# Substitutions in a nanobody modelled against a PIN family toxin

The target was a bacterial protein, the putative toxin-antitoxin system toxin component, PIN family.

Target sequence: MKVIIDTNVLLSAAWKDKTPEEVVLWILSQDDWEWVVSEDILTEYREVIHREKFGLDSEILDRWETIIRELTTLIDINIDIEFPRDKRDAKFLACALISQADYFITGDKDFSEAKKIINTTVISVSAFKNLVIQK

Starting nanobody (the binder, numbered sequentially along its chain): EVQLVESGGGLVQAGGSLRLSCAASGRTFSELIFGWFRQAPGKERTFVARITAKKSIAYYADSVKGRFTISRDNAKNTVYLQMNSLKPEDTAIYYCAAIRIDLERGVSFYWGQGTQVTVSS

This is the structural model for those sequences.
């Protein structure tokens, strides 16, 4: 199983929000699940968790920096595919297409146009917990 | 609380083979994820291989697929990296890592000190 995680879900997990942290740690603990990233996604992750306004403790930053660098699977995105209606999320949708990810865990977003191209299940953090973890 | 000691590094000609070992001490070896990582001079440390705790599922970087095999022996508390068809690009310090994932304690990393692998052309 391959999972893409939106940057705001990672940030919520790093803040120790209960459900986002539980979901991310569950994925990391599963033998047959991969957290997939691209270089662009990894760059965004690193930029966002280090933003001064979030005030993450240095020990928490070191832990999550190590997690995203060492426990993710890097996917090479060498195809120029555009998502005109979803430009902010284009890097995640491109990664989903190329990796054939099973899930993209994000907030309440509508990707009806991108879903014509990708086979990835776009799912909220709470829905993933209730339908995938707890099943 | 987990200590890791790598061995088996050395100098080898291109096309040759080496087997790295990682001896782990401490409790709960069977509950840990293990990985091999490598760092070439002036570069960041990069993923090579990972083996999961329960089902012993192996994952590999694309650059080593088909040439390297990770394995674990829970009875001997040892992780192995069999490296075949070695290339000069494989030259690096190889690190063993143990990863503990706990829903209450989060993620813990334990690193060995590394073993040098040098592949000559």
């Amino acid at each position: 199983m391959k999972v893409i995680i939106d940057t705001n879900v990672l940030l919520s997990a790093a803040w120790k929000d209960k459900t986002p942290e539980e979901v991310v740690l569950w994925i990391l603990s599963q033998d047959d699940w991969e957290w997939v990233v691209s270089e662009d996604i990894l760059t965004e992750y690193r930029e966002v968790i280090h933003r001064e306004k979030f005030g993450l403790d240095s020990e928490i930053l070191d832990r999550w920096e190590t997690i995203i660098r060492e426990l993710t699977t890097l996917i090479d995105i060498n195809i120029d595919i555009e998502f005109p209606r979803d430009k902010r999320d284009a890097k995640f949708l491109a990664c989903a297409l190329i990796s054939q990810a099973d899930y993209f865990i994000t907030g309440d977003k509508d990707f009806s146009e991108a879903k014509k191209i990708i086979n990835t299940t776009v799912i909220s953090v709470s829905a993933f917990k209730n339908l995938v973890i707890q099943k | 609380e987990v200590q890791l000691v790598e061995s088996g590094g050395g100098l080898v000609q291109a096309g040759g083979s080496l087997r790295l070992s990682c001896a782990a001490s401490g409790r709960t070896f069977s509950e840990l994820i293990f990985g091999w990582f490598r760092q070439a001079p002036g570069k960041e440390r990069t993923f090579v291989a990972r083996i999961t705790a329960k089902k012993s599922i192996a994952y590999y970087a694309d650059s080593v697929k088909g040439r390297f095999t990770i394995s674990r022996d829970n009875a001997k508390n040892t992780v192995y990296l069999q490296m075949n068809s070695l290339k000069p690009e494989d030259t690096a310090i190889y690190y063993c890592a143990a990863i503990r994932i706990d829903l209450e304690r989060g993620v813990s990393f334990y690193w060995g000190q590394g073993t040098q692998v040098t592949v000559s052309s």

All structures and effects on binding here are a prediction model's estimates, presumably reasonable but not measured.

## CDR2 and the target loop around D31

For this binder, R50Y, A53V and Y59L together were predicted to hinder binding severely. In the parent, here the starting design, these CDR2 residues had unequal roles. R50 only grazed target E70, L71 and T73, and A53 grazed target D31, whereas Y59 hydrogen-bonded to the backbone of target D31 and packed against target E34. Leucine cannot supply that side-chain hydrogen bond, which may have mattered, but the variant could not be placed reliably on the target.

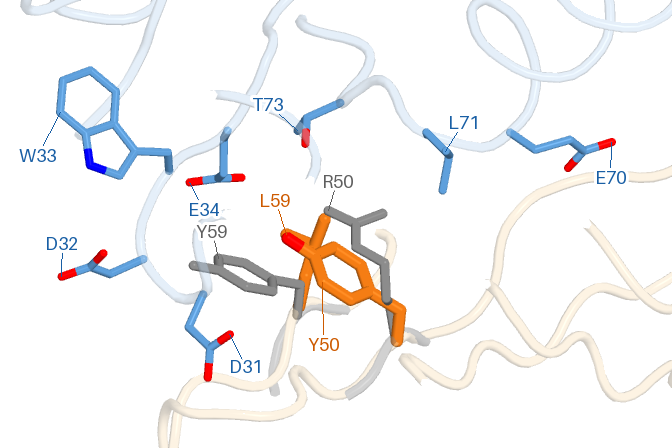
R50Y and Y59L laid onto the parent's pose near target D31, E34, E70, L71 and T73, with old side chains gray, new ones orange and target residues blue. These views use one predicted model apiece and draw its polar contacts as dashes; the discussion ignores those that don't recur across predictions.

When Y59E and L103M were introduced into the parent, predicted binding was weakened. Glutamate replaced the tyrosine ring with a negative charge near target D31 and E34, where repulsion seems plausible. In CDR3, methionine kept the hydrophobic character of L103, which had rested on target L25. The variant's pose was too uncertain to show what either new residue did, and the parent was kept.

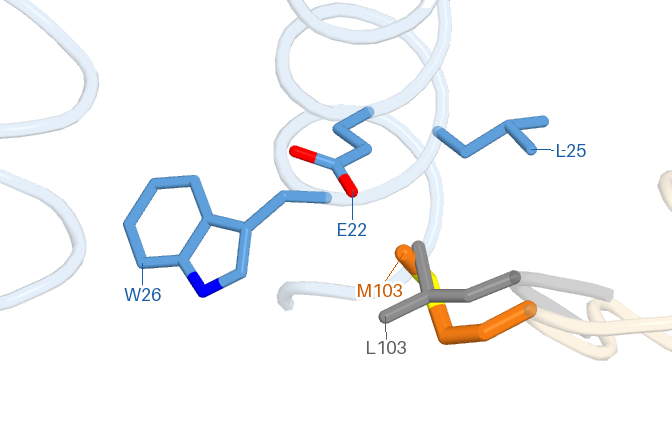
L103M with target E22, L25 and W26.

For T52R, L103P and F109L, the predicted outcome was a large loss of affinity. CDR2 residue T52 had hydrogen-bonded to and packed against target D31. In CDR3, L103 had contacted target L25, and F109 had covered target T66, I67 and L71. Arginine is far bulkier than threonine, proline restricts the backbone, and leucine offers less surface than phenylalanine. No dependable pose emerged to distinguish these possible causes.

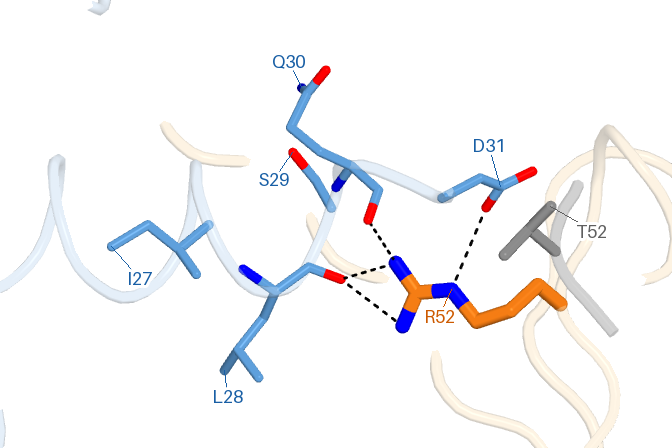
T52R beside the target stretch from I27 to D31.

The combination of S56W, I57L and L103R was expected to hinder binding greatly. In CDR2, S56 had only brushed target D31, while I57 lay against target D31 and D32. The variant placed a large ring at the first position, changed the branching at the second, and put a charge where CDR3 had met hydrophobic target L25. Crowding or a chemical mismatch was possible, but the model found no convincing arrangement.

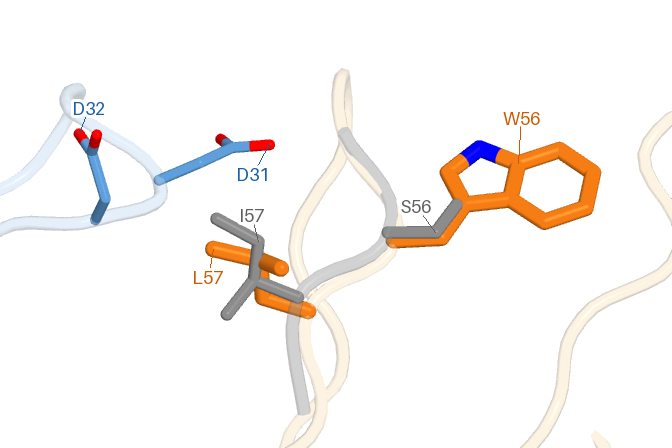
I57L and S56W beside target D31 and D32.

## CDR3 and the target helices

With Y59V, I99G and I101R in the parent, modelled binding was much weaker. CDR3 residue I99 had packed against target L71, and I101 against target L28 and S29. Glycine removed one hydrophobic side chain and arginine made the other charged, while valine took away the hydroxyl and ring of Y59. Each substitution could have cost a useful contact, though the pose was too unsure to confirm this.

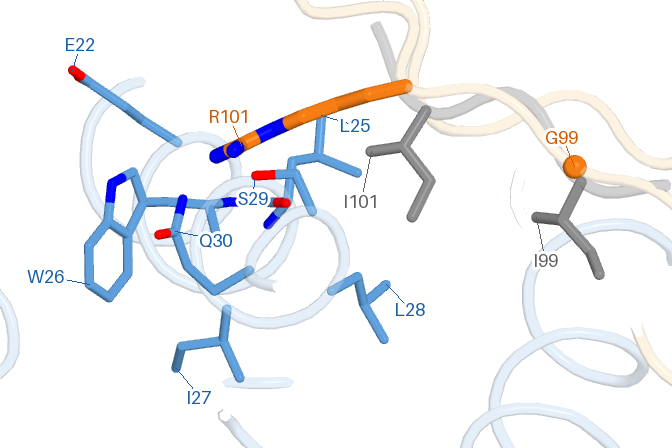
I101R and I99G laid onto the parent's pose, with target E22 and L25 through Q30.

The predicted result of T52Q and F109V was a steep loss of affinity. Glutamine can form hydrogen bonds, but its extra length might not reproduce the fit of T52 against target D31. Valine has much less reach than the F109 ring that had spanned target T66, I67 and L71. Without a trustworthy pose neither could be blamed, and the starting design remained the parent.

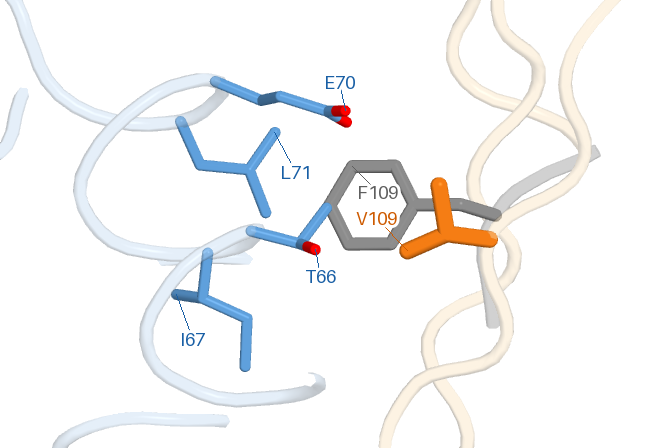
F109V facing target T66, I67, E70 and L71.

For this binder, T52K and L103M were predicted to help binding. Where T52 had hydrogen-bonded to target D31, K52 reached the backbone of target Q30 and W33 while still packing against D31. A lysine amino group on its flexible chain is well suited to donating hydrogen bonds to backbone carbonyls. M103 kept the contact with target L25 and added target E22, and binder S56 gained a backbone hydrogen bond to target D31.

Both substitutions were carried forward into the new parent. L103M had also appeared in the weaker variant with Y59E, so its own contribution remained uncertain.

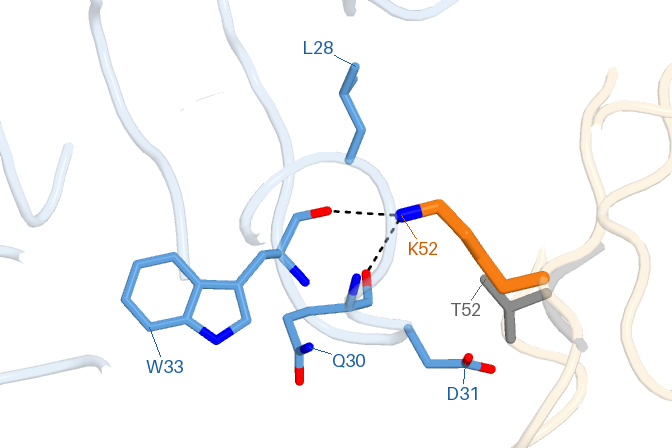
T52K with target L28, Q30, D31 and W33.

When K55L, I99F and I101V were added to this parent, predicted binding improved. CDR2 residue L55 gave up the lysine's salt bridge with target D32 but kept the backbone hydrogen bond and packing at target D31, suggesting that the salt bridge was dispensable. The broader F99 covered target E70 as well as L71. V101, though smaller, retained the contacts that I101 had by then with target L25, L28 and S29.

Elsewhere, framework residue R45 gained a backbone hydrogen bond to target R69, and binder F109 left target L71 and picked up target R63. All three substitutions passed into the next parent.

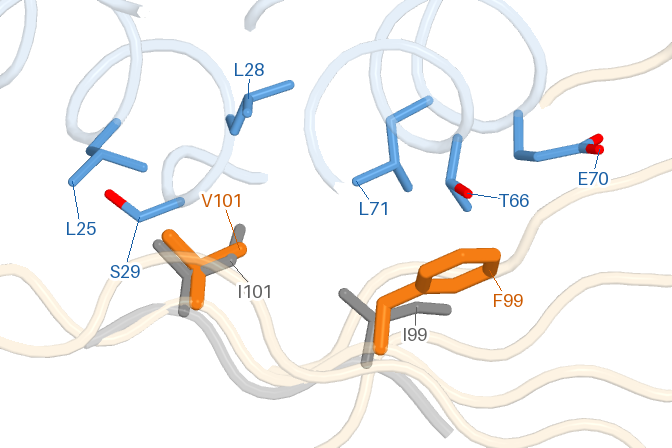
I101V and I99F with target L25, L28, S29, T66, E70 and L71.

For F99W, V101T and G106N, all in CDR3, the prediction was a large loss of affinity. Tryptophan enlarged the ring lying against target E70 and L71. Threonine matched valine in shape but brought a hydroxyl toward target L25 and L28, and asparagine added a polar side chain where G106 had skimmed target L25. Too much bulk or polarity could have disturbed this patch, but the variant had no reliable pose.

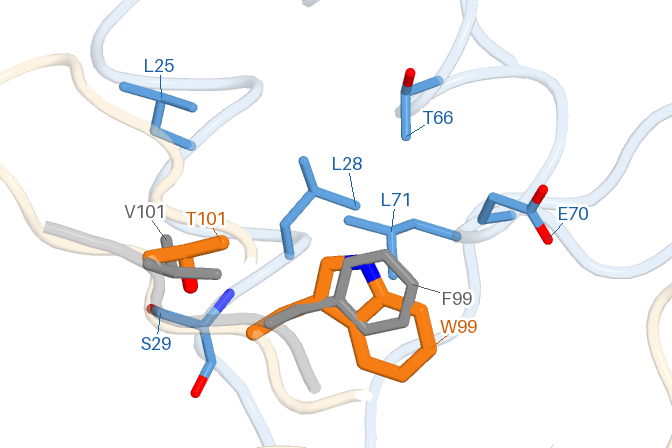
V101T and F99W with target L25, L28, S29, T66, E70 and L71.

## The CDR2 turn and the CDR3 rim

Together, K54A and S56N were predicted to hinder binding severely. A54 preserved the backbone hydrogen bond that K54 had made to target D31, whereas N56 lost the one made by S56 and scarcely reached D31. A small serine may suit this turn, and removing a positive charge near an acidic loop may also have cost something. The contacts alone did not account for so large a drop.

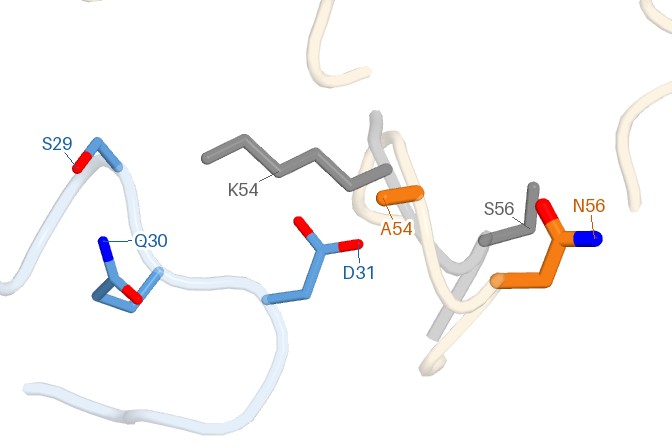
K54A and S56N beside target S29, Q30 and D31.

Once A53P, R105Y and F109S were introduced into the parent, modelled binding was improved. Like the residues they replaced, P53 only grazed target D31 and CDR3 residue Y105 only grazed target R63. S109 gave up the phenylalanine's packing against target R63 and T66, keeping just a slight touch on T66. Meanwhile, binder K52 gained a hydrogen bond to the backbone of target L28, and framework D62 came close to the like-charged target D76.

Contacts at the substituted positions did not explain the gain. Proline might have steadied CDR2, and tyrosine removed a positive charge near target R63, but neither effect was isolated. This variant became the parent, showing that a ring at binder position 109 was not essential in the model.

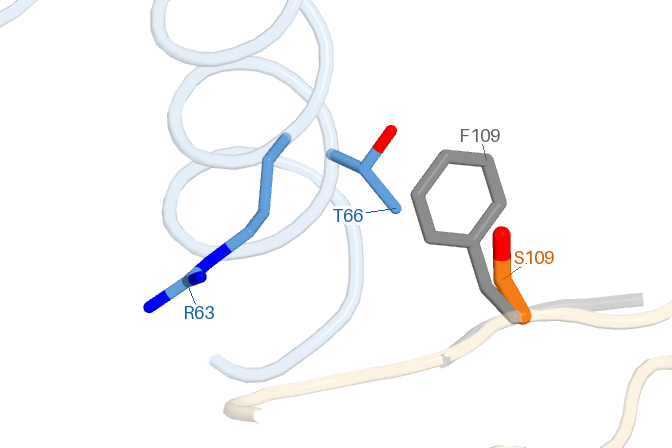
F109S with target R63 and T66.

The forecast for P53A, L55P and G106A was a large loss of affinity. Restoring alanine at position 53 changed a residue on the fringe of target D31. Proline at 55 removed the backbone NH and could have reshaped a turn that hydrogen-bonded to D31, while alanine added a methyl group where G106 had skimmed target L25 and R63. Altered loop geometry was a plausible cause, although the model could not settle on a pose.

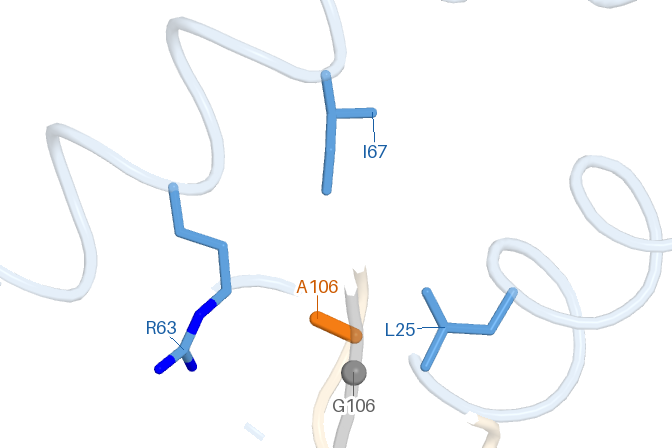
G106A near target L25, R63 and I67.

## The surfaces facing CDR3 position 106 and CDR2

For this binder, L55F, I57L and G106W were expected to hinder binding. F55 kept the backbone hydrogen bond and packing at target D31, and L57 still lay against target D31 and D32. W106 spread over target E21, L25, R63, W64 and I67, far beyond the reach of glycine. However, binder K52 lost its hydrogen bond to the backbone of target L28. The added bulk may have shifted the binder's seating, and more contact did not mean a better prediction.

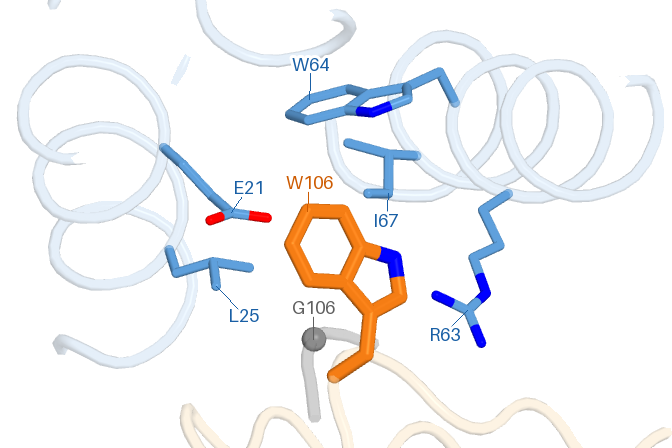
G106W with target E21, L25, R63, W64 and I67.

When R50L, K52G and Y105H were placed in the parent, predicted binding was greatly weakened. Marginal at the start, R50 by now hydrogen-bonded to target T73 and the backbone of target E70 and T72, and packed against target L71. K52 bonded to the backbone of target L28, Q30 and W33. Leucine and glycine cannot make these side-chain bonds, which seems a likelier cause than replacing Y105 at the edge of target R63. No credible pose was available to check this.

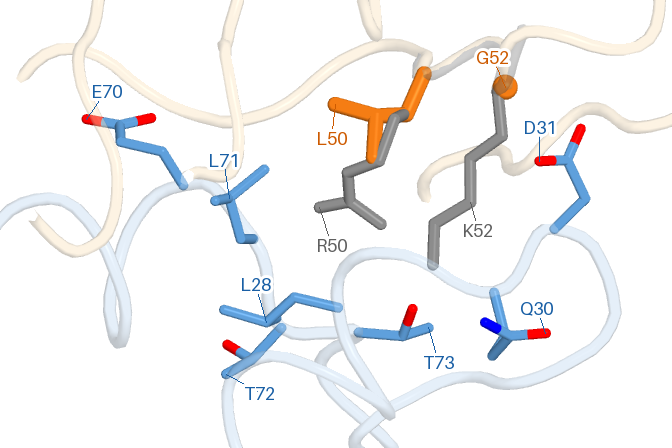
R50L and K52G laid onto the parent's pose, with target L28, Q30, D31 and E70 through T73.

For P53K, S56R and G106F, the computed outcome was a large loss of affinity. K53 gained a backbone hydrogen bond to target D31, but R56 lost the one serine had made, and binder I57 no longer packed against D31. F106 reached target E21, L25, R63, W64 and I67, as tryptophan had. Disruption of the CDR2 turn may have outweighed the new contacts, and the parent was retained.

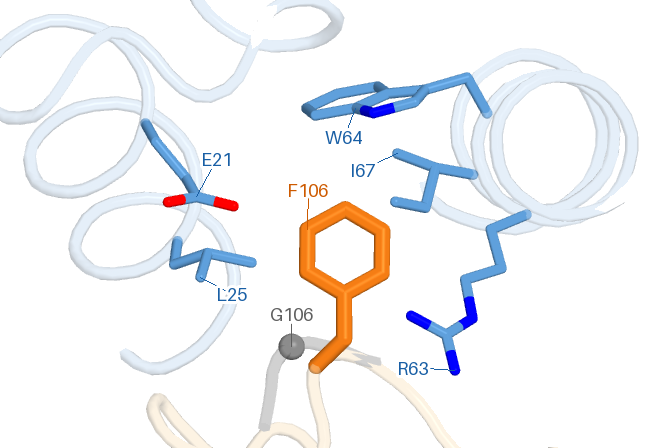
G106F with target E21, L25, R63, W64 and I67.

## What this target wants from a binder

The best design carried T52K, A53P, K55L, I99F, I101V, L103M, R105Y and F109S. It was predicted to bind far better than the starting design, with moderate confidence in the modelled interface.

Final nanobody: EVQLVESGGGLVQAGGSLRLSCAASGRTFSELIFGWFRQAPGKERTFVARIKPKLSIAYYADSVKGRFTISRDNAKNTVYLQMNSLKPEDTAIYYCAAFRVDMEYGVSSYWGQGTQVTVSS

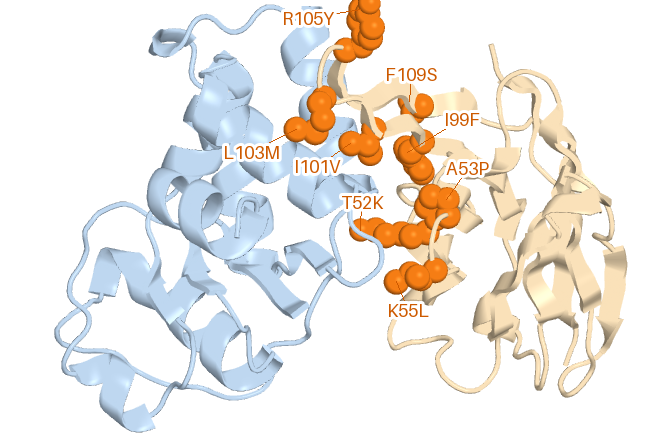
The whole final complex, with the target pale blue, the binder pale orange and side chains that differ from the start as orange spheres.

The predictions favored a CDR2 that gripped the target loop around D31, largely through backbone hydrogen bonds involving binder positions 54 to 56, with I57 packed alongside. They also favored side chains able to hydrogen-bond to the target's backbone: R50, K52 and Y59. Positive charge alone seemed insufficient, since the variant with arginine at 52 fared poorly.

In CDR3, the predictions favored hydrophobic residues against the target helices: F99 on target E70 and L71, V101 on L25, L28 and S29, M103 on E22, L25 and W26, and V107 on I67 and L71. The framework also contributed, with F37 and W111 against target E70, R45 bonded to target R69, and E44 forming salt bridges with target R46 and R69.

The predictions argued against charged or polar residues at binder positions 101 and 103, and against replacing R50, S56, Y59 or G106, even when a larger side chain added contacts. Because every variant combined substitutions, these preferences remain inferences rather than isolated effects.